The problem here was a mixed surface: β-strands showing tryptophans, tyrosines and aliphatic side chains, with acids and arginines scattered among them and along the nearby loops. A binder had to cover the greasy parts without stranding a charge there, and still answer the polar groups around them.

The target was the type IV secretion protein Rhs from a Planctomycetia bacterium, possibly one domain of it. Everything that follows, structures and outcomes alike, was computed by a structural model; it is plausible, but nobody has tested it at the bench.

Target sequence: MFATVSFTYDDRGRLIHEERMVSSGPSPEYDLAYAYDQAGNRLMKIDAINELETAYVYDVDDPETYASGNNMLEYTTVWDVGSESSVLVSTMWYDYGDDALGQSDRNGNPTRIVTETAADPGVYSATHFVYDKAQRVWLKRSGCG

The binder was a 63-residue minibinder, two helices joined by a short turn. Each mutant was compared with the running best, which began as this design.

Starting binder sequence: MEEEYEKLQKKLVEFNQSLDKVVKKARSSGNPQEIFIALNAFSQKHKKDREEIKALFEELDKK

Co-folded model of the target and the binder:
């Protein structure tokens, strides 16, 4: 048994499709497609195997010039598109304020990611990040709230 | 390829702007459940747009 991973890129060298095929099956183990704005920010991901769509939403002051380097990811929404109706599965929110040590990240890295799922509306799961000078994650903590 | 990709980009930008308007309005309510309610209503209201986006992705994947 062996597997093949295939990658397809657009004219700007951005990944637009990846899939993994194993020799035993006619269907891929995963099949992911991506689309981007003119600045290279990812706008959408399609997971064909799991039938999920992810929308990426940025804090944009000027939507016509999406080429600005100041667009930081604000949140994502994940949708189950496997039925005749699309159903929201989860949201993920990205915060860039002070980390758990009271330090702000001035390099655009998130210090907290908060997830809410459709199974438990209003219940949040938070993951906290602390970065060193080399932008590596020093501390990761998960929990409700 | 280029024509379909540009069409997809344009459609996605418009879709995300409409989505963000709904999310920001719902978030201002202070009720976390309003975001899920608003997003599910948005999905139903914009079902045709989502279907068009899916079709554009499928055209690009034809190679």
């Amino acid at each position: 048994m062996f597997a093949t991973v295939s990658f397809t890129y657009d004219d700007r060298g951005r990944l637009i499709h990846e899939e993994r095929m194993v020799s035993s099956g006619p269907s891929p183990e995963y099949d992911l497609a991506y689309a981007y704005d003119q600045a290279g920010n990812r706008l959408m991901k399609i997971d064909a195997i799991n039938e999920l769509e992810t929308a990426y939403v940025y804090d944009v002051d000027d939507p016509e010039t999406y080429a600005s380097g100041n667009n930081m990811l604000e949140y994502t929404t994940v949708w189950d598109v496997g039925s005749e109706s699309s159903v929201l599965v989860s949201t993920m929110w990205y915060d860039y304020g002070d980390d758990a040590l009271g330090q702000s990240d001035r390099n655009g890295n998130p210090t907290r990611i908060v997830t809410e799922t459709a199974a438990d509306p209003g219940v949040y799961s938070a993951t906290h990040f602390v970065y060193d000078k080399a932008q590596r994650v020093w501390l990761k903590r998960s929990g409700c709230g | 390829m280029e024509e379909e990709y540009e069409k997809l980009q344009k459609k996605l930008v418009e879709f995300n702007q409409s989505l963000d308007k709904v999310v920001k309005k719902a978030r201002s309510s202070g009720n976390p459940q309003e975001i899920f309610i608003a997003l599910n209503a948005f999905s139903q209201k914009h079902k045709k747009d989502r279907e068009e986006i899916k079709a554009l992705f499928e055209e690009l994947d034809k190679k």

The first mutant carried L39M, in the middle of helix 2, and it ranked worse than the starting design. L39 had packed against the target's W79 and L88. The model could not place the mutant confidently, so its new contacts can't be read. Methionine is also greasy but more flexible, and may have filled that space less well. The starting design stayed the running best.

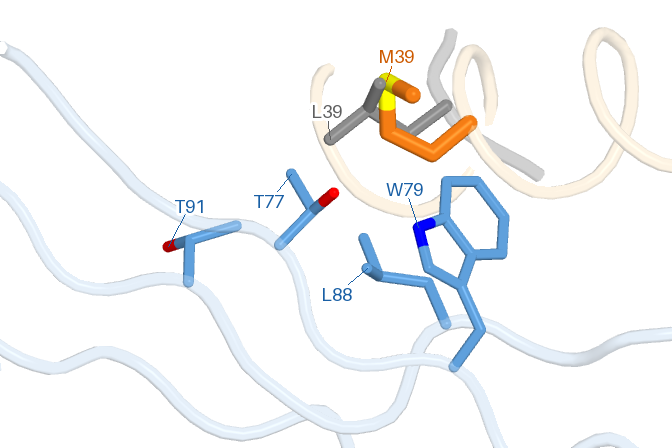
L39M, with the old side chain in gray, the new one in orange and target residues including W79 and L88 in blue. In every panel, a dashed line is a polar contact in that particular model; the text counts only contacts that most of the models share.

Next came D20G, in helix 1, expected to reduce affinity. D20 had hydrogen-bonded to the target's Y75 and packed on V57, though it also sat near E74, a like charge. Glycine has no side chain to make those contacts and tends to loosen a helix, which may be why the model lost confidence in the pose. The mutation was not kept.

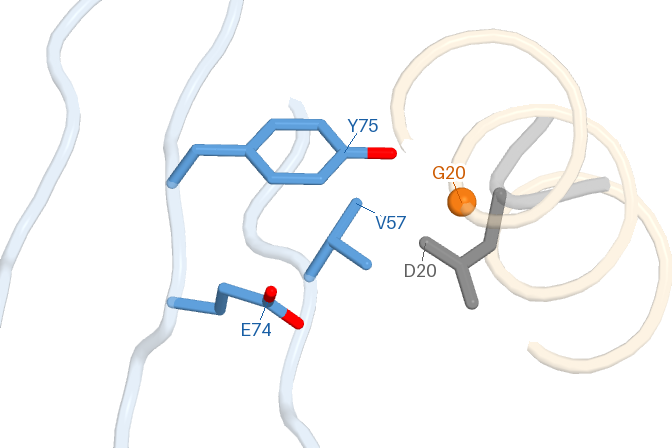
D20G, shown with target residues V57, E74 and Y75.

S43T, in helix 2, was predicted to be damaging. S43 had touched the target's W79 and hydrogen-bonded to the backbone of S86. Threonine keeps the hydroxyl and adds only a methyl group, yet no reliable pose came back. The contacts don't explain why, and the running best was unchanged.

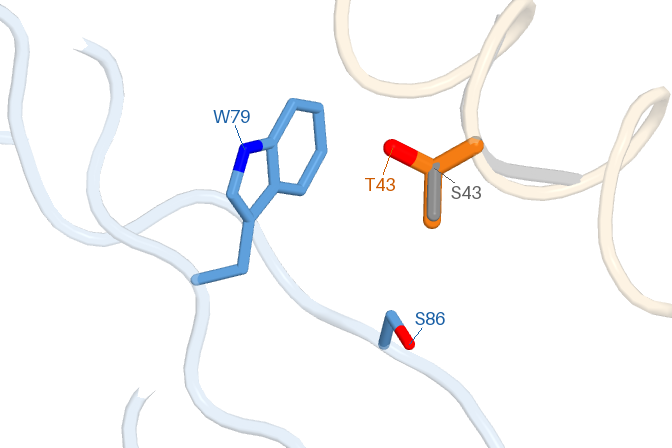
S43T laid onto the earlier design's pose, near target residues W79 and S86.

The F36Y mutant, also changed in helix 2, ranked worse. F36 had lain across the target's L88, T91, E116, T117 and A118. Tyrosine keeps the ring and adds a hydroxyl, but the model could not settle on an interface. The old contacts alone give no clear reason, and phenylalanine stayed.

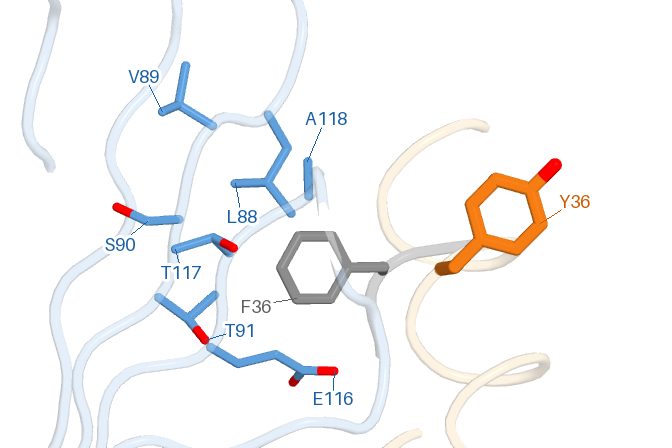
F36Y laid onto the earlier design's pose, among target residues L88, T91, E116, T117 and A118.

Y5Q, near the start of helix 1, was expected to make a weaker binder. Y5 had hydrogen-bonded to the target's D10 and R14. Glutamine can hydrogen-bond too, so lost polarity is not an obvious culprit; again the pose was uncertain and the cause stayed open. Y5 was retained.

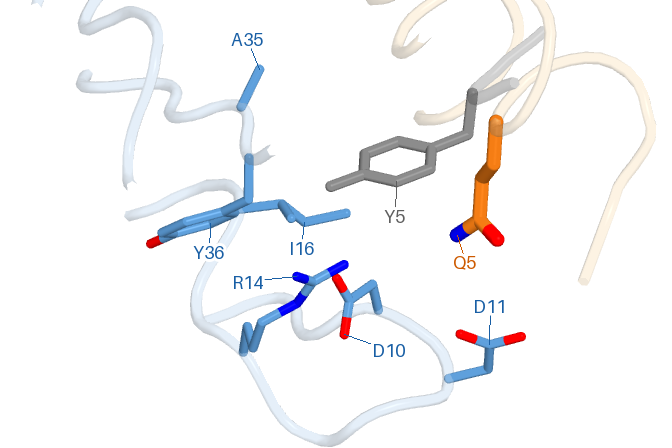
Y5Q, beside target residues D10 and R14.

Then a double mutant, N16G/Q33E, which ranked worse. In helix 1, N16 had hydrogen-bonded to the backbone of the target's Y56; in helix 2, Q33 had only grazed P121 and G122. The mutant had no trustworthy pose. Glycine could not have replaced the asparagine's side-chain bond, a possible reason, but the two mutations were never separated. Neither was carried forward.

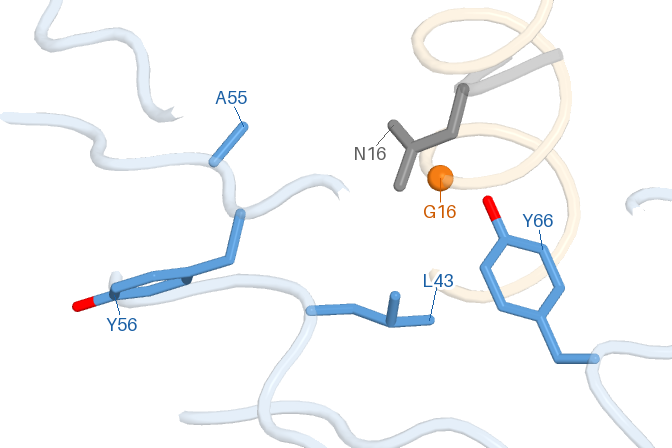
N16G, with target residues L43, A55, Y56 and Y66 around it.

D61I, near the end of helix 2, ranked far better. D61 had made no steady contact with the target. I61 packed on the target's H17, and the neighboring L60 now packed on I16. Swapping an idle charge for a greasy side chain probably suited this edge of the sheet. The D61I design became the running best.

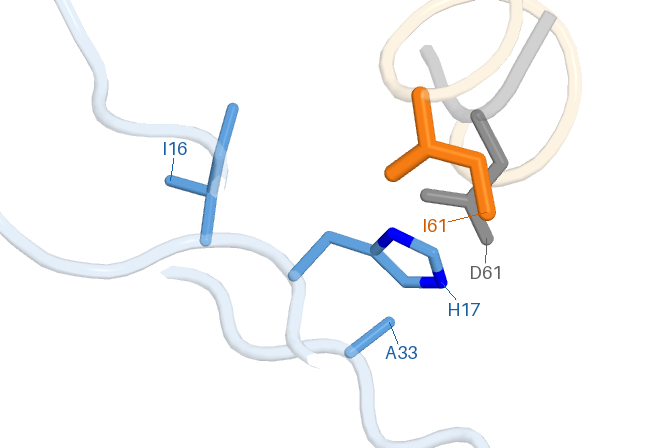
D61I, with target residues I16, H17 and A33.

On that background, F57M, one helical turn earlier, was predicted to be advantageous. F57 had covered the target's A33, Y34, A35, M44 and I46; M57 kept all of them but M44. Methionine, slimmer and more flexible, may have settled more easily over this patch. Elsewhere, Q9 gained packing on D37 and L12 on A35, while Y5 lost its hydrogen bond to D10. This mutant became the running best.

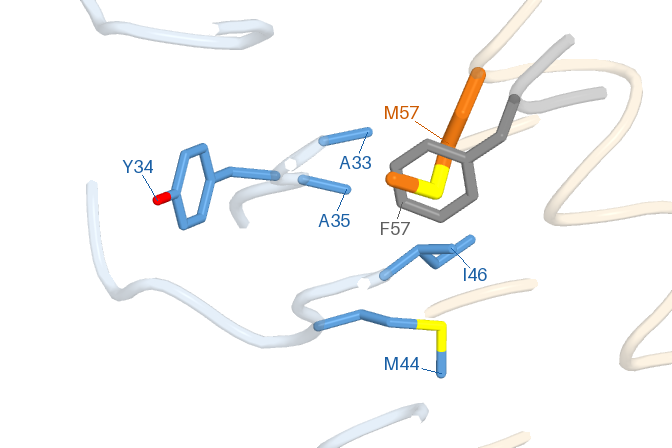
F57M, over target residues A33, Y34, A35, M44 and I46.

Q9E, in helix 1, ranked about level with the running best. Q9 had packed on the target's D37 and Q38. E9 kept Q38 and formed salt bridges with R12 and R14, but gave up its packing on D37. The new charge pairs may have been offset by placing an acid near the acidic D37. Glutamine remained.

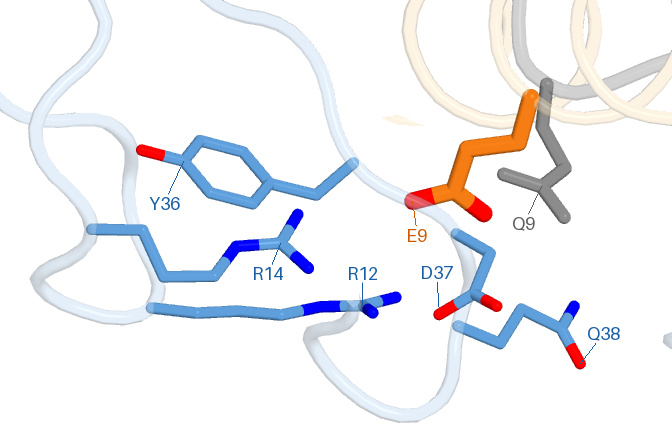
Q9E, near target residues R12, R14, D37 and Q38.

Another double mutant, Y5S/R50F, was predicted to be tolerated, with no real change in rank. By this stage Y5 only brushed D10, and S5 touched nothing steadily. In helix 2, R50 had a salt bridge with the target's E53 and a hydrogen bond to S86; F50 packed on W79 and S86 instead. Aromatic contact may have made up for the lost charge pair, though the mutations were not tested apart. The running best kept Y5 and R50.

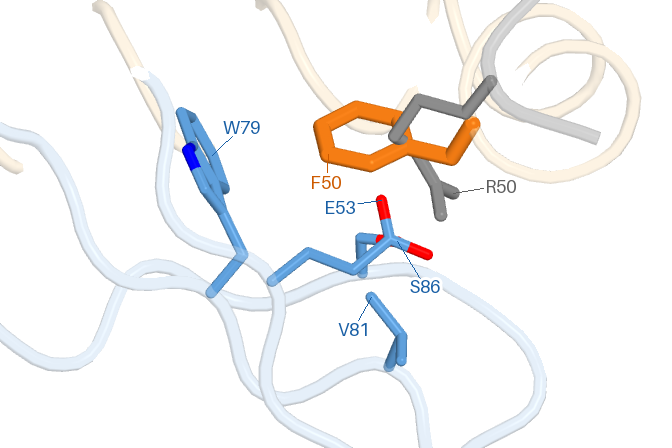
R50F, with target residues E53, W79, V81 and S86.

F36L returned to the middle of helix 2 and made little difference to the ranking. F36 had packed on the target's L88, E116, T117, A118 and P121; the smaller L36 held only L88 and A118. The binder's P32 picked up packing on P121, which may have covered part of the loss. The mutation was not adopted.

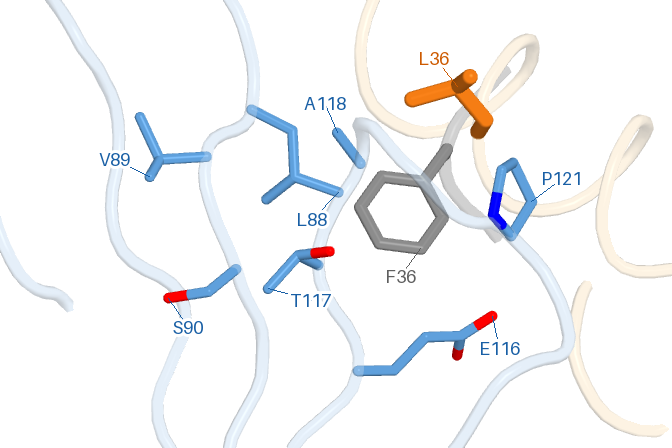
F36L, near target residues L88, E116, T117, A118 and P121.

With D20P, in helix 1, the ranking fell far below the running best. D20 still hydrogen-bonded to the target's Y75 and packed on V57, close to E74. Proline cannot make that side-chain bond and usually disrupts the middle of a helix, a likely reason that no confident pose emerged. D20 stayed.

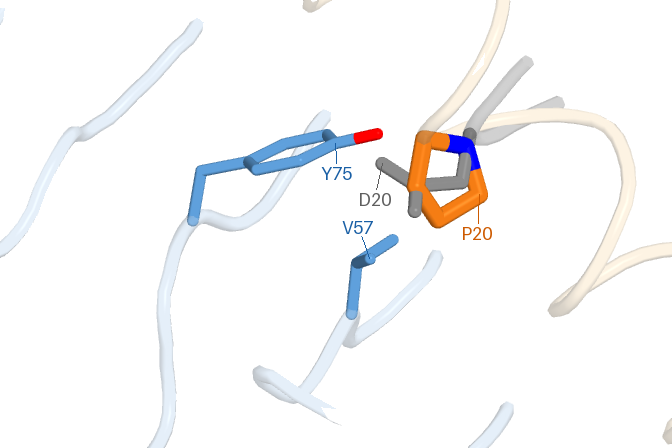
D20P, with target residues V57 and Y75.

L8A/L60F, one mutation in each helix, was expected to reduce affinity greatly. L8 had only skimmed the target's A35, and A8 lost even that; both L60 and F60 brushed I16. Nearby, I61 lost its packing on I16, while Q9 and N16 gained hydrogen bonds to the target's backbone. Such modest shifts don't account for so large a drop, nor do they say which mutation was to blame. Both were dropped.

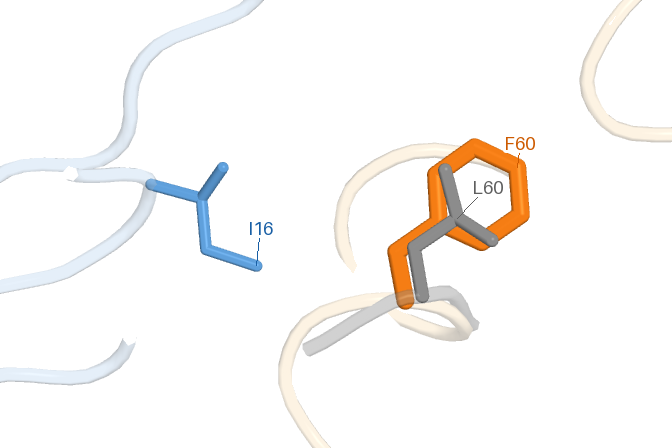
L60F, beside target residue I16.

M57R, near the end of helix 2, was predicted to be strongly damaging. M57 had packed on the target's A33, Y34, A35 and I46. Arginine would bring a positive charge into that largely greasy patch, which probably explains the lost confidence in the pose. Methionine was kept.

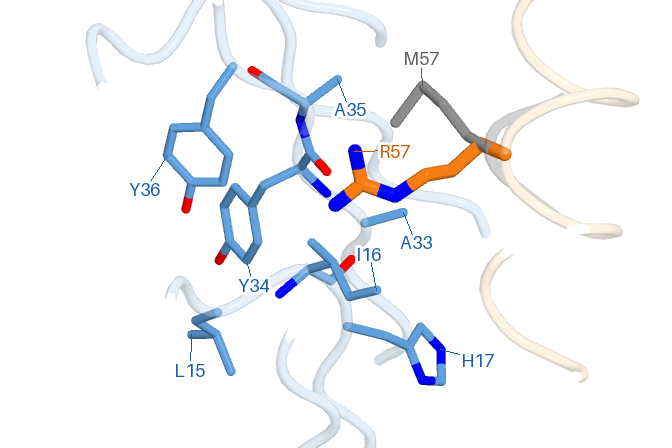
M57R laid onto the earlier design's pose, over target residues A33, Y34 and A35.

F36N ranked much the same as the running best. The phenylalanine's broad contact with L88, E116, T117, A118 and P121 shrank to A118 alone, where N36 packed and hydrogen-bonded to the backbone. That new bond, with fresh packing by P32 on P121 and R50 on E53, may have balanced the loss. F36 remained in place.

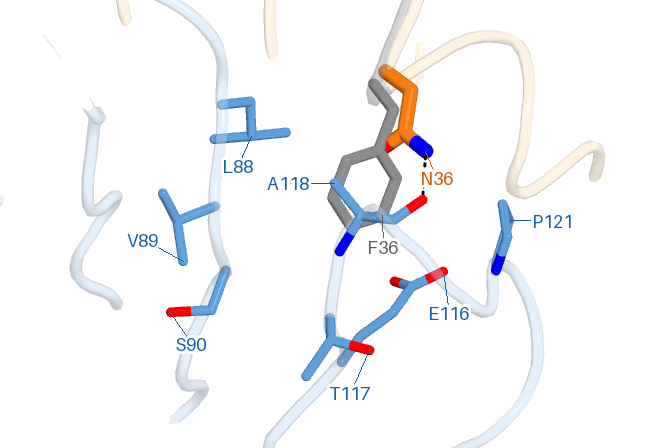
F36N, with target residues L88, E116, T117, A118 and P121.

K47M, in helix 2, was also predicted to be neutral. K47 had hydrogen-bonded to the backbone of the target's E84; M47 merely grazed E84 and S85. The lysine's bond may simply have been worth little at this edge. The running best did not change.

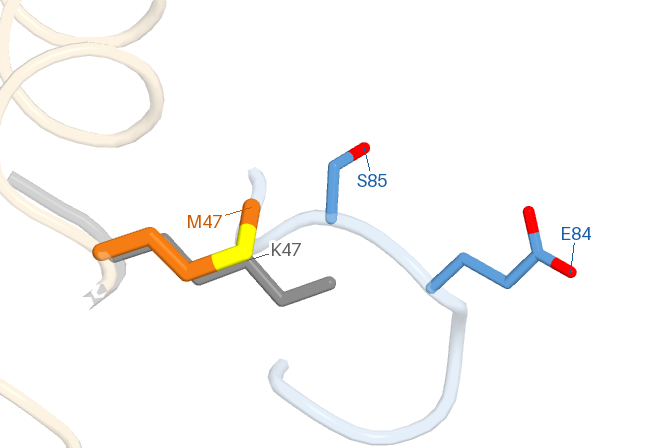
K47M, near target residues E84 and S85.

L12V/I35L, pairing a mutation in helix 1 with one in helix 2, was expected to be a stronger binder. V12 held the same target residues as L12: A35, L43 and M44. At position 35, a faint touch on L88 became a faint touch on T91 and E116. V13 gained packing on L43, Q17 on Y66, and N16 a hydrogen bond to the backbone of L43, while S43 and R50 lost hydrogen bonds to S86. The smaller valine may have let helix 1 sit better, but the pair was never split. Both mutations joined the running best.

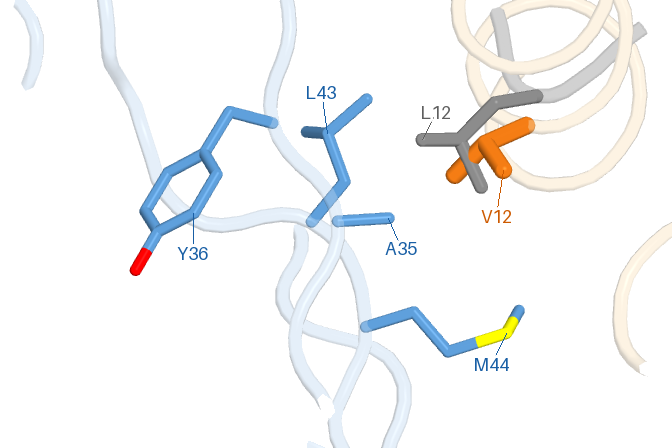
L12V, with target residues A35, L43 and M44.

Q9E came back alongside S43Y, and the double mutant ranked roughly even with the running best. E9 again paired with the target's R12 and R14, this time keeping its packing on D37 and Q38, but losing the glutamine's hydrogen bond to the backbone of Q38. Y43 packed on E53, W79 and S86 and hydrogen-bonded to E53, replacing the serine's bond to the backbone of S86. The gains and losses may have roughly cancelled. Neither mutation was taken up.

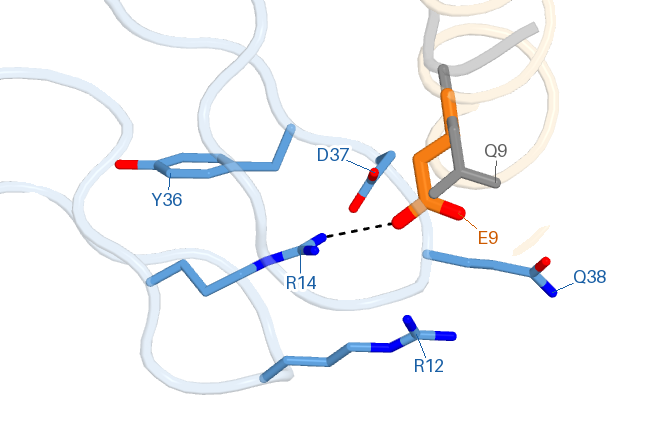
Q9E, near target residues R12, R14, D37 and Q38.

The best design overall was therefore the one carrying L12V, I35L, F57M and D61I. It ranked far better than the starting design, with a confidently predicted interface.

Best binder sequence: MEEEYEKLQKKVVEFNQSLDKVVKKARSSGNPQELFIALNAFSQKHKKDREEIKALMEELIKK

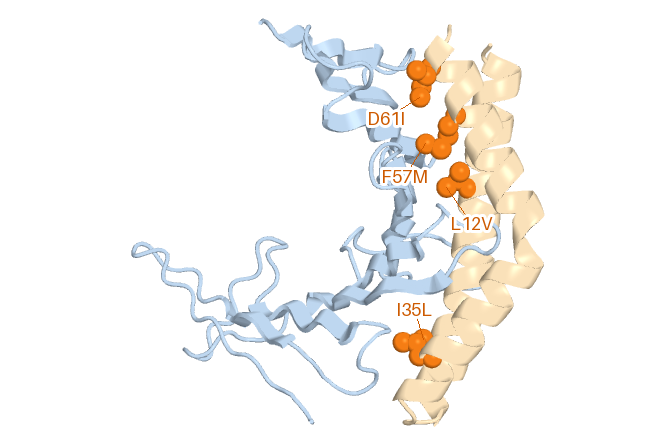
The whole complex, with the target in pale blue, the binder in pale orange and the side chains that differ from the start as orange spheres.

So what does this target want from a binder? The predictions favor greasy side chains at the end of helix 2: isoleucine at 61, beside H17, and a flexible, uncharged methionine at 57, over A33, Y34, A35 and I46. Arginine at 57 is the thing to avoid. Leucine at 39, against W79 and L88, is worth keeping, since even methionine ranked worse.

In helix 1, the predictions favor D20, with its hydrogen bond to Y75; glycine and proline both failed there. Position 12 accepts valine against A35, L43 and M44, but its benefit can't be separated from that of I35L. N16 probably deserves to stay for its hydrogen bonds to the target's backbone, though its only mutant also changed Q33.

Other positions look more forgiving. Glutamine or glutamate serves at 9, and lysine or methionine at 47. Position 36 took leucine and asparagine without much change, yet tyrosine ranked worse in the starting design. Positions 5 and 43 also gave mixed results across different backgrounds, and R50F was tried only alongside Y5S, so those call for caution. K24, paired with E74, and V23 and R27, packed on W93, were never varied; their contacts look sensible, but their importance remains untested.